Designing a minibinder against a Paenibacillus DUF4304 domain-containing protein

Target sequence: MTANIQSSRWNTQYEVEFCFNTGIYMEELFGTVYLYPKPAFPTVVSSVLQIRGTELTKNGNWYKLTPDSSVEELKRRITKDISEYILPHLQQFEKVEDVIRVLELREKAGIYENPHHLPVLYYLIGEMEQAQARMTKVFNELELDSQKEFTAGLALRLGLEV

Starting binder: QKNLFELFFRILFDVFRKFGDNPWNFFYSLIQAAFVIALKDPKGKKYVKKLEELADLFYSQYGFDPNDPEDRKKFIDVMEEVYDIFREFFND

Backbone model:
Amino acid sequence: MTANIQSSRWNTQYEVEFCFNTGIYMEELFGTVYLYPKPAFPTVVSSVLQIRGTELTKNGNWYKLTPDSSVEELKRRITKDISEYILPHLQQFEKVEDVIRVLELREKAGIYENPHHLPVLYYLIGEMEQAQARMTKVFNELELDSQKEFTAGLALRLGLEV
Amino acid sequence: QKNLFELFFRILFDVFRKFGDNPWNFFYSLIQAAFVIALKDPKGKKYVKKLEELADLFYSQYGFDPNDPEDRKKFIDVMEEVYDIFREFFND
Repeated sequence: MTANIQSSRWNTQYEVEFCFNTGIYMEELFGTVYLYPKPAFPTVVSSVLQIRGTELTKNGNWYKLTPDSSVEELKRRITKDISEYILPHLQQFEKVEDVIRVLELREKAGIYENPHHLPVLYYLIGEMEQAQARMTKVFNELELDSQKEFTAGLALRLGLEV
Repeated sequence: QKNLFELFFRILFDVFRKFGDNPWNFFYSLIQAAFVIALKDPKGKKYVKKLEELADLFYSQYGFDPNDPEDRKKFIDVMEEVYDIFREFFND
């Protein structure tokens, strides 16, 4: 599990805006779903389940720091958001099954995710029938030959058929 | 000269220290914030190499056990060094 601070590219000496991003880093996805080199350390952009802190807190607003800001009020708000929203979100992911559960909920909600995540995650927990069904679904739904070739190669590496 | 970036870093450092028992990479976020600040301020570029070295030291702690007091102490020590770099940066 990882979190980072995203700051606005327009920050100045007079105004800083920032928010949290969260992600679930899974090393096991490198060499399977992700063929590029794994990073030197866990990052949100290299994680599955990338969720912005504003989505978790449901307020949509970034934190803002100006010369007129109350430092103590801002610390209190950030501390509260970490305690009530960020940490409880991150702490629910103890097993691969927890990631699968949330990915399936997000799929049902129509939120786009990398389609190769679920078949590989089912493979990692030994649910081979579900891994097979998901891989077949991904292969059939992809339109580009190169994407189908990637999916077929991935399936072969996992002992699955498409 | 009052520097809002120093205050930003101080706020994050003070908040994240409260969660030292929950090390889900809040400390990574502090290092990343330090890079953003160093790259946006002309005075900060001379500290970029030191920040890279501390990030590499932090990576050497990969496999960190958050329930091990010695591992938590190592993370806090790295974060104090990041803060000390920023204190020097803002006092230059």

All structures and rankings here are computed predictions of binding, not measurements.

1. F5N/W24F ranks higher than the starting binder and becomes the template, the best design so far, on which each new mutant is built and judged. Binder W24 only grazes target M1, whereas F24, in a shifted pose, lies against target A3, I5, L87 and L90. The smaller, wholly nonpolar ring may fit this hydrophobic patch better. In helix 1, N5 trades the phenylalanine's contacts with target N11 and V16 for a hydrogen bond to target R9. Either substitution could be responsible.

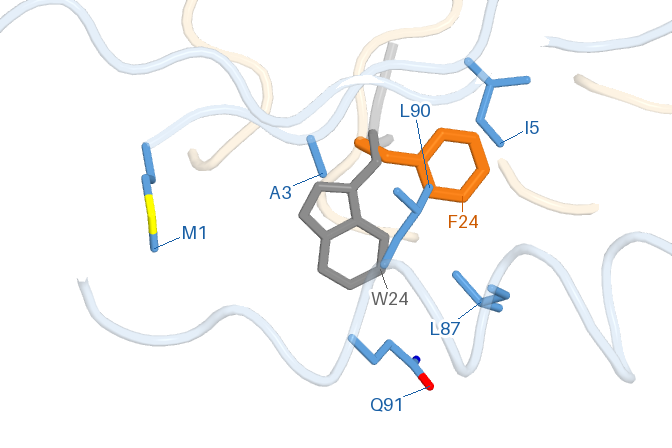
W24F near target M1, A3, I5, L87, L90 and Q91, with the old side chain gray, the new one orange and the target blue. The close-ups each come from a single predicted structure, whose polar contacts are dashed; some don't hold up in repeat predictions, and the text doesn't count them.

2. I11K/F24L ranks far lower. The mutant cannot be placed reliably on the target, so only the old contacts can guide us. Binder I11 rests against target L65, V71 and K75, where lysine would bring a positive charge beside nonpolar groups and another lysine. F24L also removes the ring from the patch around target L87. Both are plausible causes.

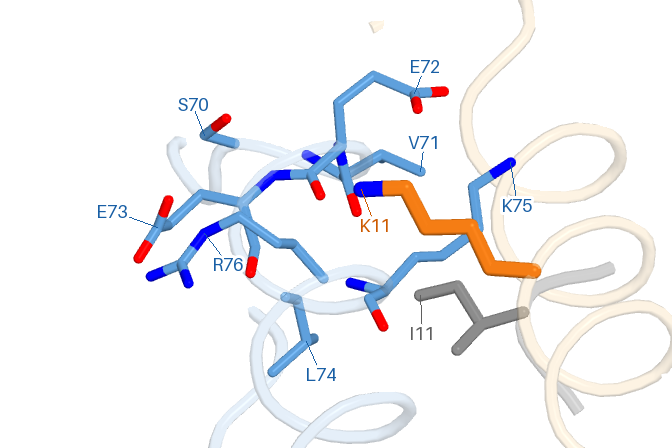
I11K beside target residues S70 to R76, with the mutant overlaid on the template's pose.

3. With N25D/F86M the design ranks higher, and both substitutions enter the template. Binder N25, in helix 2, makes backbone hydrogen bonds with target A3 and I5 and a further bond to target N4, while D25 merely brushes A3. Binder position 86 is off the interface with either side chain. Elsewhere, binder L4 picks up target V16 and L65, and binder F26 reaches target L87, but contacts at the substituted sites do not explain the gain.

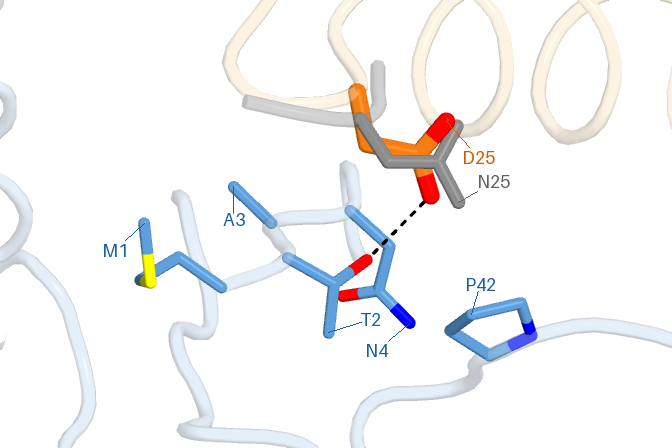
N25D with target M1, T2, A3, N4 and P42.

4. L4V/Y28V ranks lower. Binder L4, in helix 1, nestles among target Y14, E15, V16, L65 and T66. V4 keeps these neighbors, adds target P67 and forms a backbone hydrogen bond with target Q13, while binder position 28 still touches target F41. The binder moves, however, and its L7, F16 and F19 lose target L65, I82 and S83, respectively. The shorter side chains may make local contact at the expense of the wider fit.

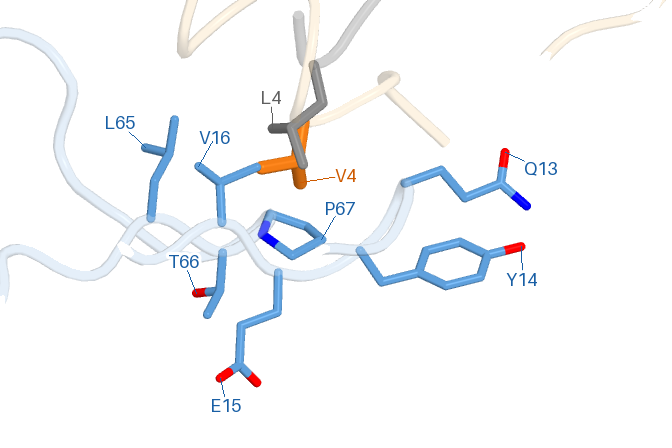
L4V among target Q13, Y14, E15, V16, L65, T66 and P67.

5. The L4Q/N22D mutant ranks far lower. Binder Q4 also bonds to the backbone of target Q13, but it gives up target E15, V16 and L65. A polar amide is probably a poor replacement for leucine against the latter two. In the loop after helix 1, N22 leans on target L87, whereas the charged D22 only skims target L87 and Q91. Both sites thus lose contact with nonpolar surface.

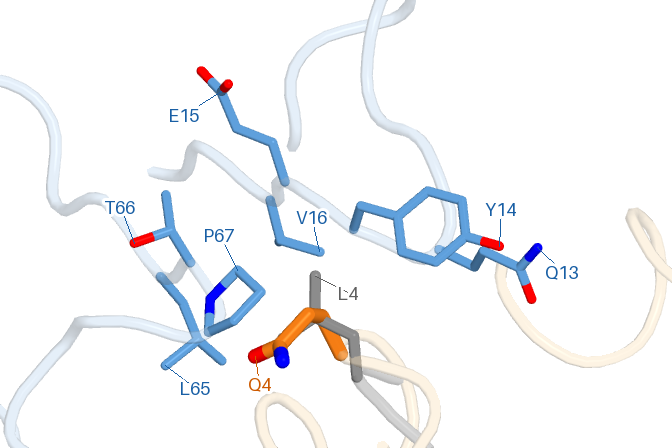
L4Q among target Q13, Y14, E15, V16, L65, T66 and P67.

6. L4V/Y59L also ranks lower. V4 makes the same contacts as in mutant 4, and again the binder moves and its L7 leaves target L65. In helix 3, L59 retains the tyrosine's contact with target F41 but not with P42. The recurring pattern casts suspicion on valine at position 4, although it is never tested alone.

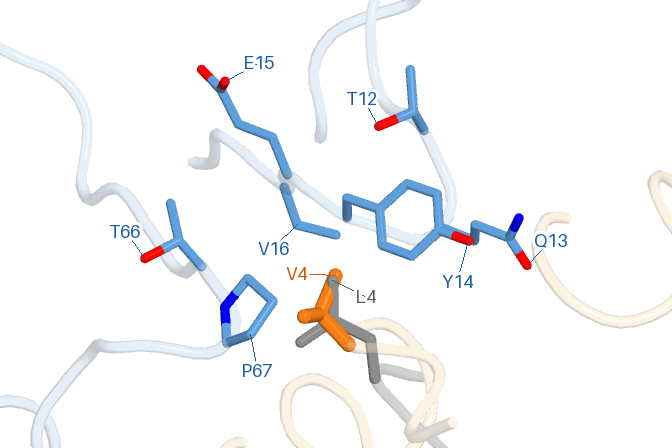
L4V with target T12, Q13, Y14, E15, V16, T66 and P67.

7. N22F/A33L/Y59I ranks far higher and is carried forward as the template. Where binder N22 meets only target L87, F22 spreads across target A3, I82, I86 and L87. Burying an aromatic ring among these nonpolar side chains is the likeliest source of the gain, though three substitutions arrive together. Binder position 33 has no lasting target contact before or after, and I59 keeps target F41 while releasing P42. The pose also changes: binder F19 and F26 leave target L87, F24 now lies against target F41, and D25 fits closely among target T2, A3 and F41 to V44.

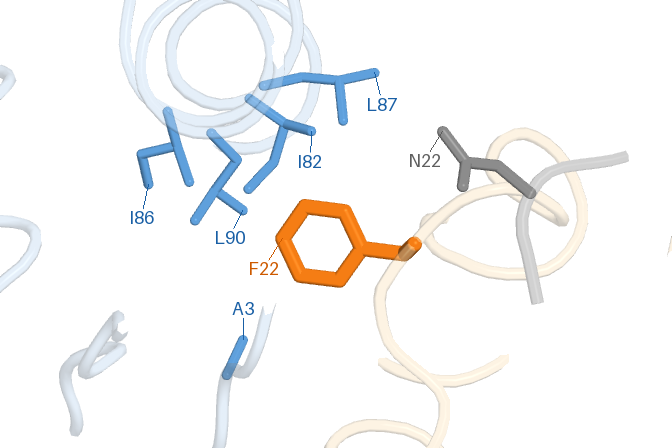
N22F with target A3, I82, I86, L87 and L90, the earlier binder overlaid on the new pose.

8. D14E/K18Q/V36A ranks about level with the template, which stays in place. In helix 1, E14 preserves the salt bridge that D14 makes with target K75, so either acid appears to serve. Binder K18 hardly reaches target T79, while Q18 forms a hydrogen bond to it. Binder position 36 remains outside the interface.

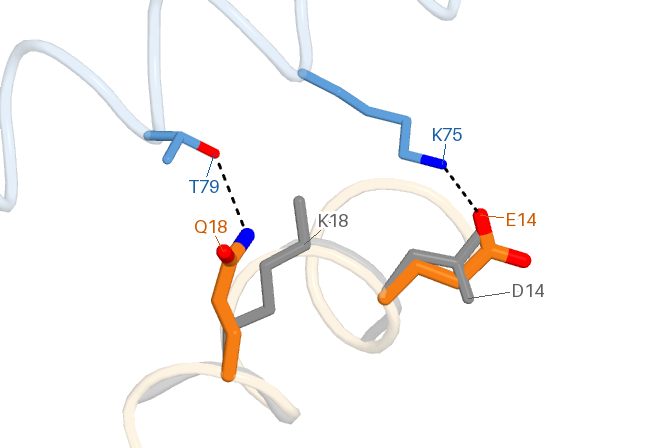
D14E and K18Q with target K75 and T79.

9. K18Q/Q61N leaves the ranking essentially unchanged. Binder Q18 again bonds to target T79, and position 61 in helix 3 makes no regular contact as either amide. A surface hydrogen bond often replaces one to water, which may be why this one brings no evident benefit.

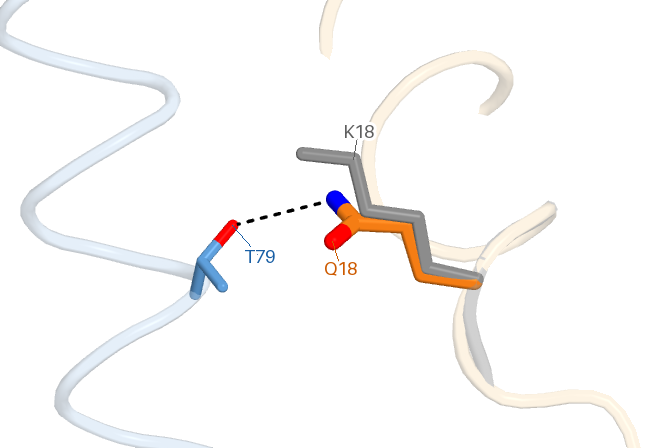
K18Q beside target T79.

10. For L7I/D14E, the rank is lower. Binder L7, in helix 1, spans target L65 and V71, but I7 reaches only L65. E14 keeps the salt bridge to target K75 and is tolerated in mutant 8, so L7I is the likelier cause. Isoleucine has the same volume as leucine, but branches nearer the backbone and probably fills this space less well.

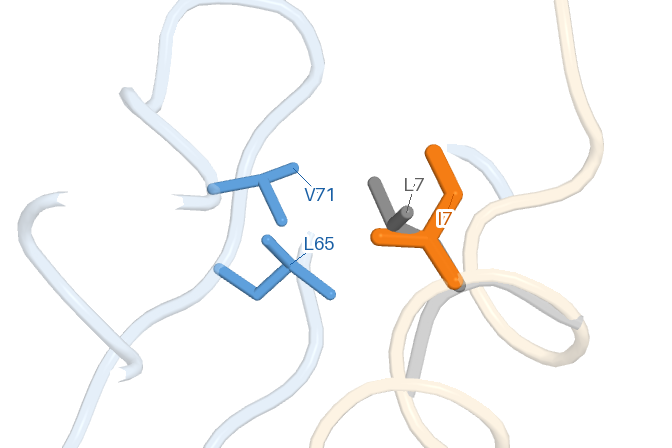
L7I with target L65 and V71.

11. D14E/K18Q ranks on a par with the template. As before, binder E14 pairs with target K75, and Q18 bonds to target T79. This is mutant 8 without V36A, so the matching result suggests that trimming binder V36 matters little.

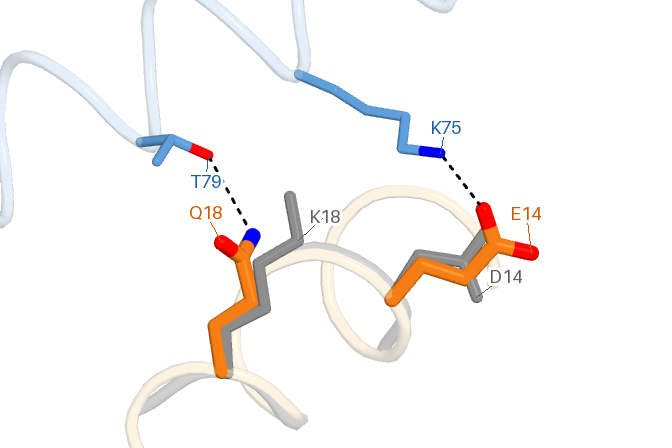
D14E and K18Q beside target K75 and T79.

12. L7I/D21E/I31L ranks far lower. Binder I7 again misses target V71. Loop position 21 stays at the fringe of target M1, L87 and Q91 with either acid, and position 31 in helix 2 stays off the interface. Meanwhile, binder F22 loses target A3 and I86, and binder P23 loses target L90. Even conservative substitutions can apparently unsettle this loop, though the blame cannot be assigned to any one.

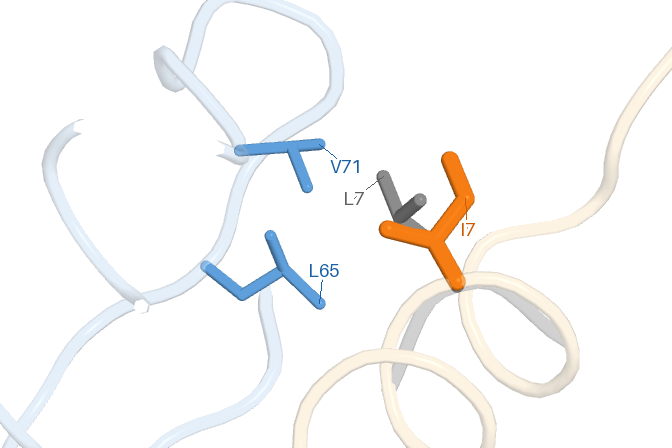
L7I beside target L65 and V71.

13. D21E/E70K ranks lower than the template. Binder E21, like D21, makes only glancing contact with target M1, L87 and Q91, and position 70 in helix 4 does not engage the target with either charge. The contacts offer no explanation. Both mutants carrying D21E fall, which hints that the loop prefers aspartate.

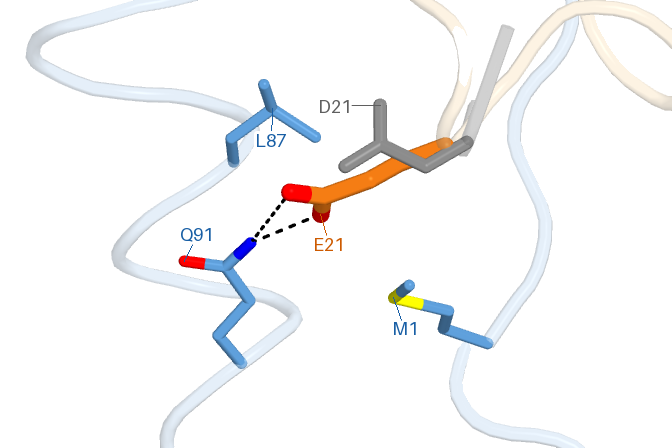
D21E near target M1, L87 and Q91.

14. F19S/D25Q ranks far lower. The ring of binder F19 covers target T79 and I82, and the small, polar serine holds neither. Binder D25 touches target T2, A3, F41, P42 and T43 and hydrogen bonds to the backbone of target A3 and V44, whereas Q25 retains only T2. Binder F22 also comes away from target A3 and I86. The lost nonpolar cover and the lost hydrogen bonds could both contribute.

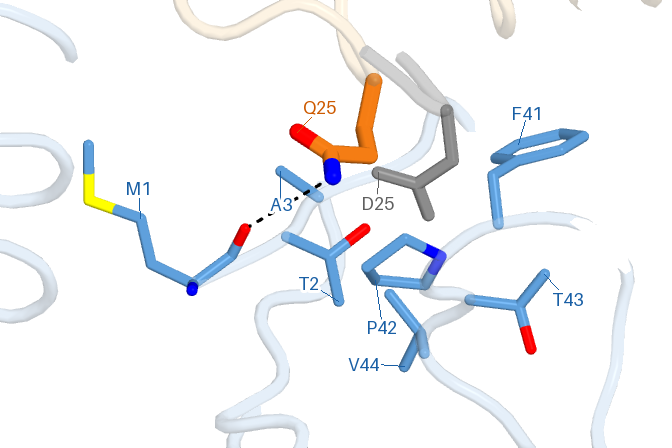
D25Q with target M1, T2, A3, F41, P42, T43 and V44.

15. D25M/Y28F likewise ranks far lower. Binder M25 touches only target M1 and T2, without the aspartate's hydrogen bonds, and binder F22 loses target A3, I82 and I86. F28 meets target F41 just as Y28 does, so position 25 is the stronger suspect. Together with mutant 14, this suggests that a short carboxylate suits the target backbone here better than a longer, neutral side chain.

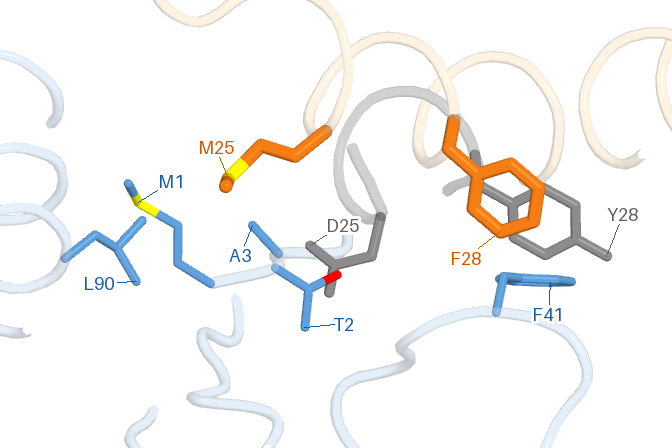
D25M and Y28F with target M1, T2, A3, F41 and L90, the earlier binder overlaid on the new pose.

16. L4M/L30A ranks lower. Binder M4 keeps most of the leucine's neighbors, losing target E15 and adding the backbone bond to target Q13. In helix 2, L30 presses against target I5, which A30 can scarcely reach. Binder L12 and F16 also lose target F20. Looser nonpolar packing may account for the drop, but the two substitutions cannot be separated.

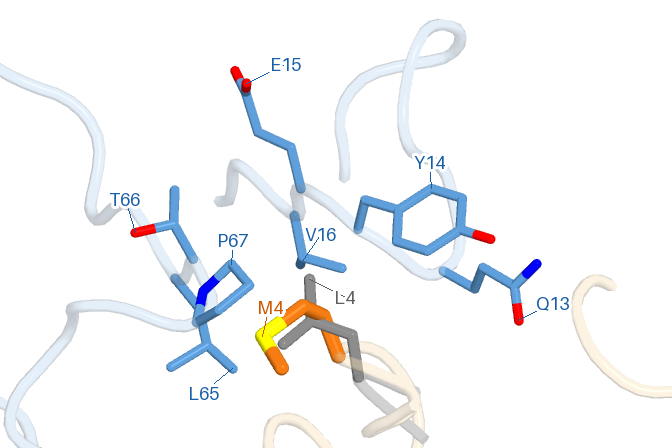
L4M among target Q13, Y14, E15, V16, L65, T66 and P67.

The best design overall is mutant 7, which carries F5N/N22F/W24F/N25D/A33L/Y59I/F86M. It ranks far higher than the starting binder, and its interface is predicted with confidence.

Final binder: QKNLNELFFRILFDVFRKFGDFPFDFFYSLIQLAFVIALKDPKGKKYVKKLEELADLFISQYGFDPNDPEDRKKFIDVMEEVYDIMREFFND

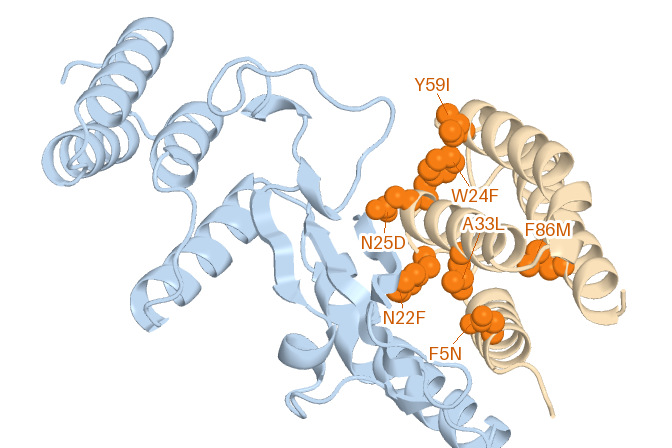
The final complex, with the target pale blue, the binder pale orange and side chains that differ from the start as orange spheres.

For this target, the predictions favor a largely nonpolar face on binder helix 1. Leucine is preferred at position 4, against target V16 and L65, and at position 7, across target L65 and V71, with I11 alongside. Binder F8, L12 and F16 continue this face toward target F18, F20 and I82, though they are never varied. At the edge, either aspartate or glutamate at position 14 pairs with target K75.

In the loop and helix 2, the predictions favor phenylalanine at 19 and 22 over the target helices bearing I82, I86 and L87, aspartate at 25 for the backbone of target A3 and V44, and leucine at 30 against target I5. Binder F24, Y28, I59 and Y62 gather around target F41.

They disfavor valine, glutamine or methionine at binder position 4, isoleucine at 7, lysine at 11, small polar or charged residues at 19 and 22, longer side chains at 21 and 25, and alanine at 30. Each of these is tested alongside other substitutions, so the single-position lessons remain inferences. An added hydrogen bond to target Q13 or T79 brings no predicted gain in these mutants.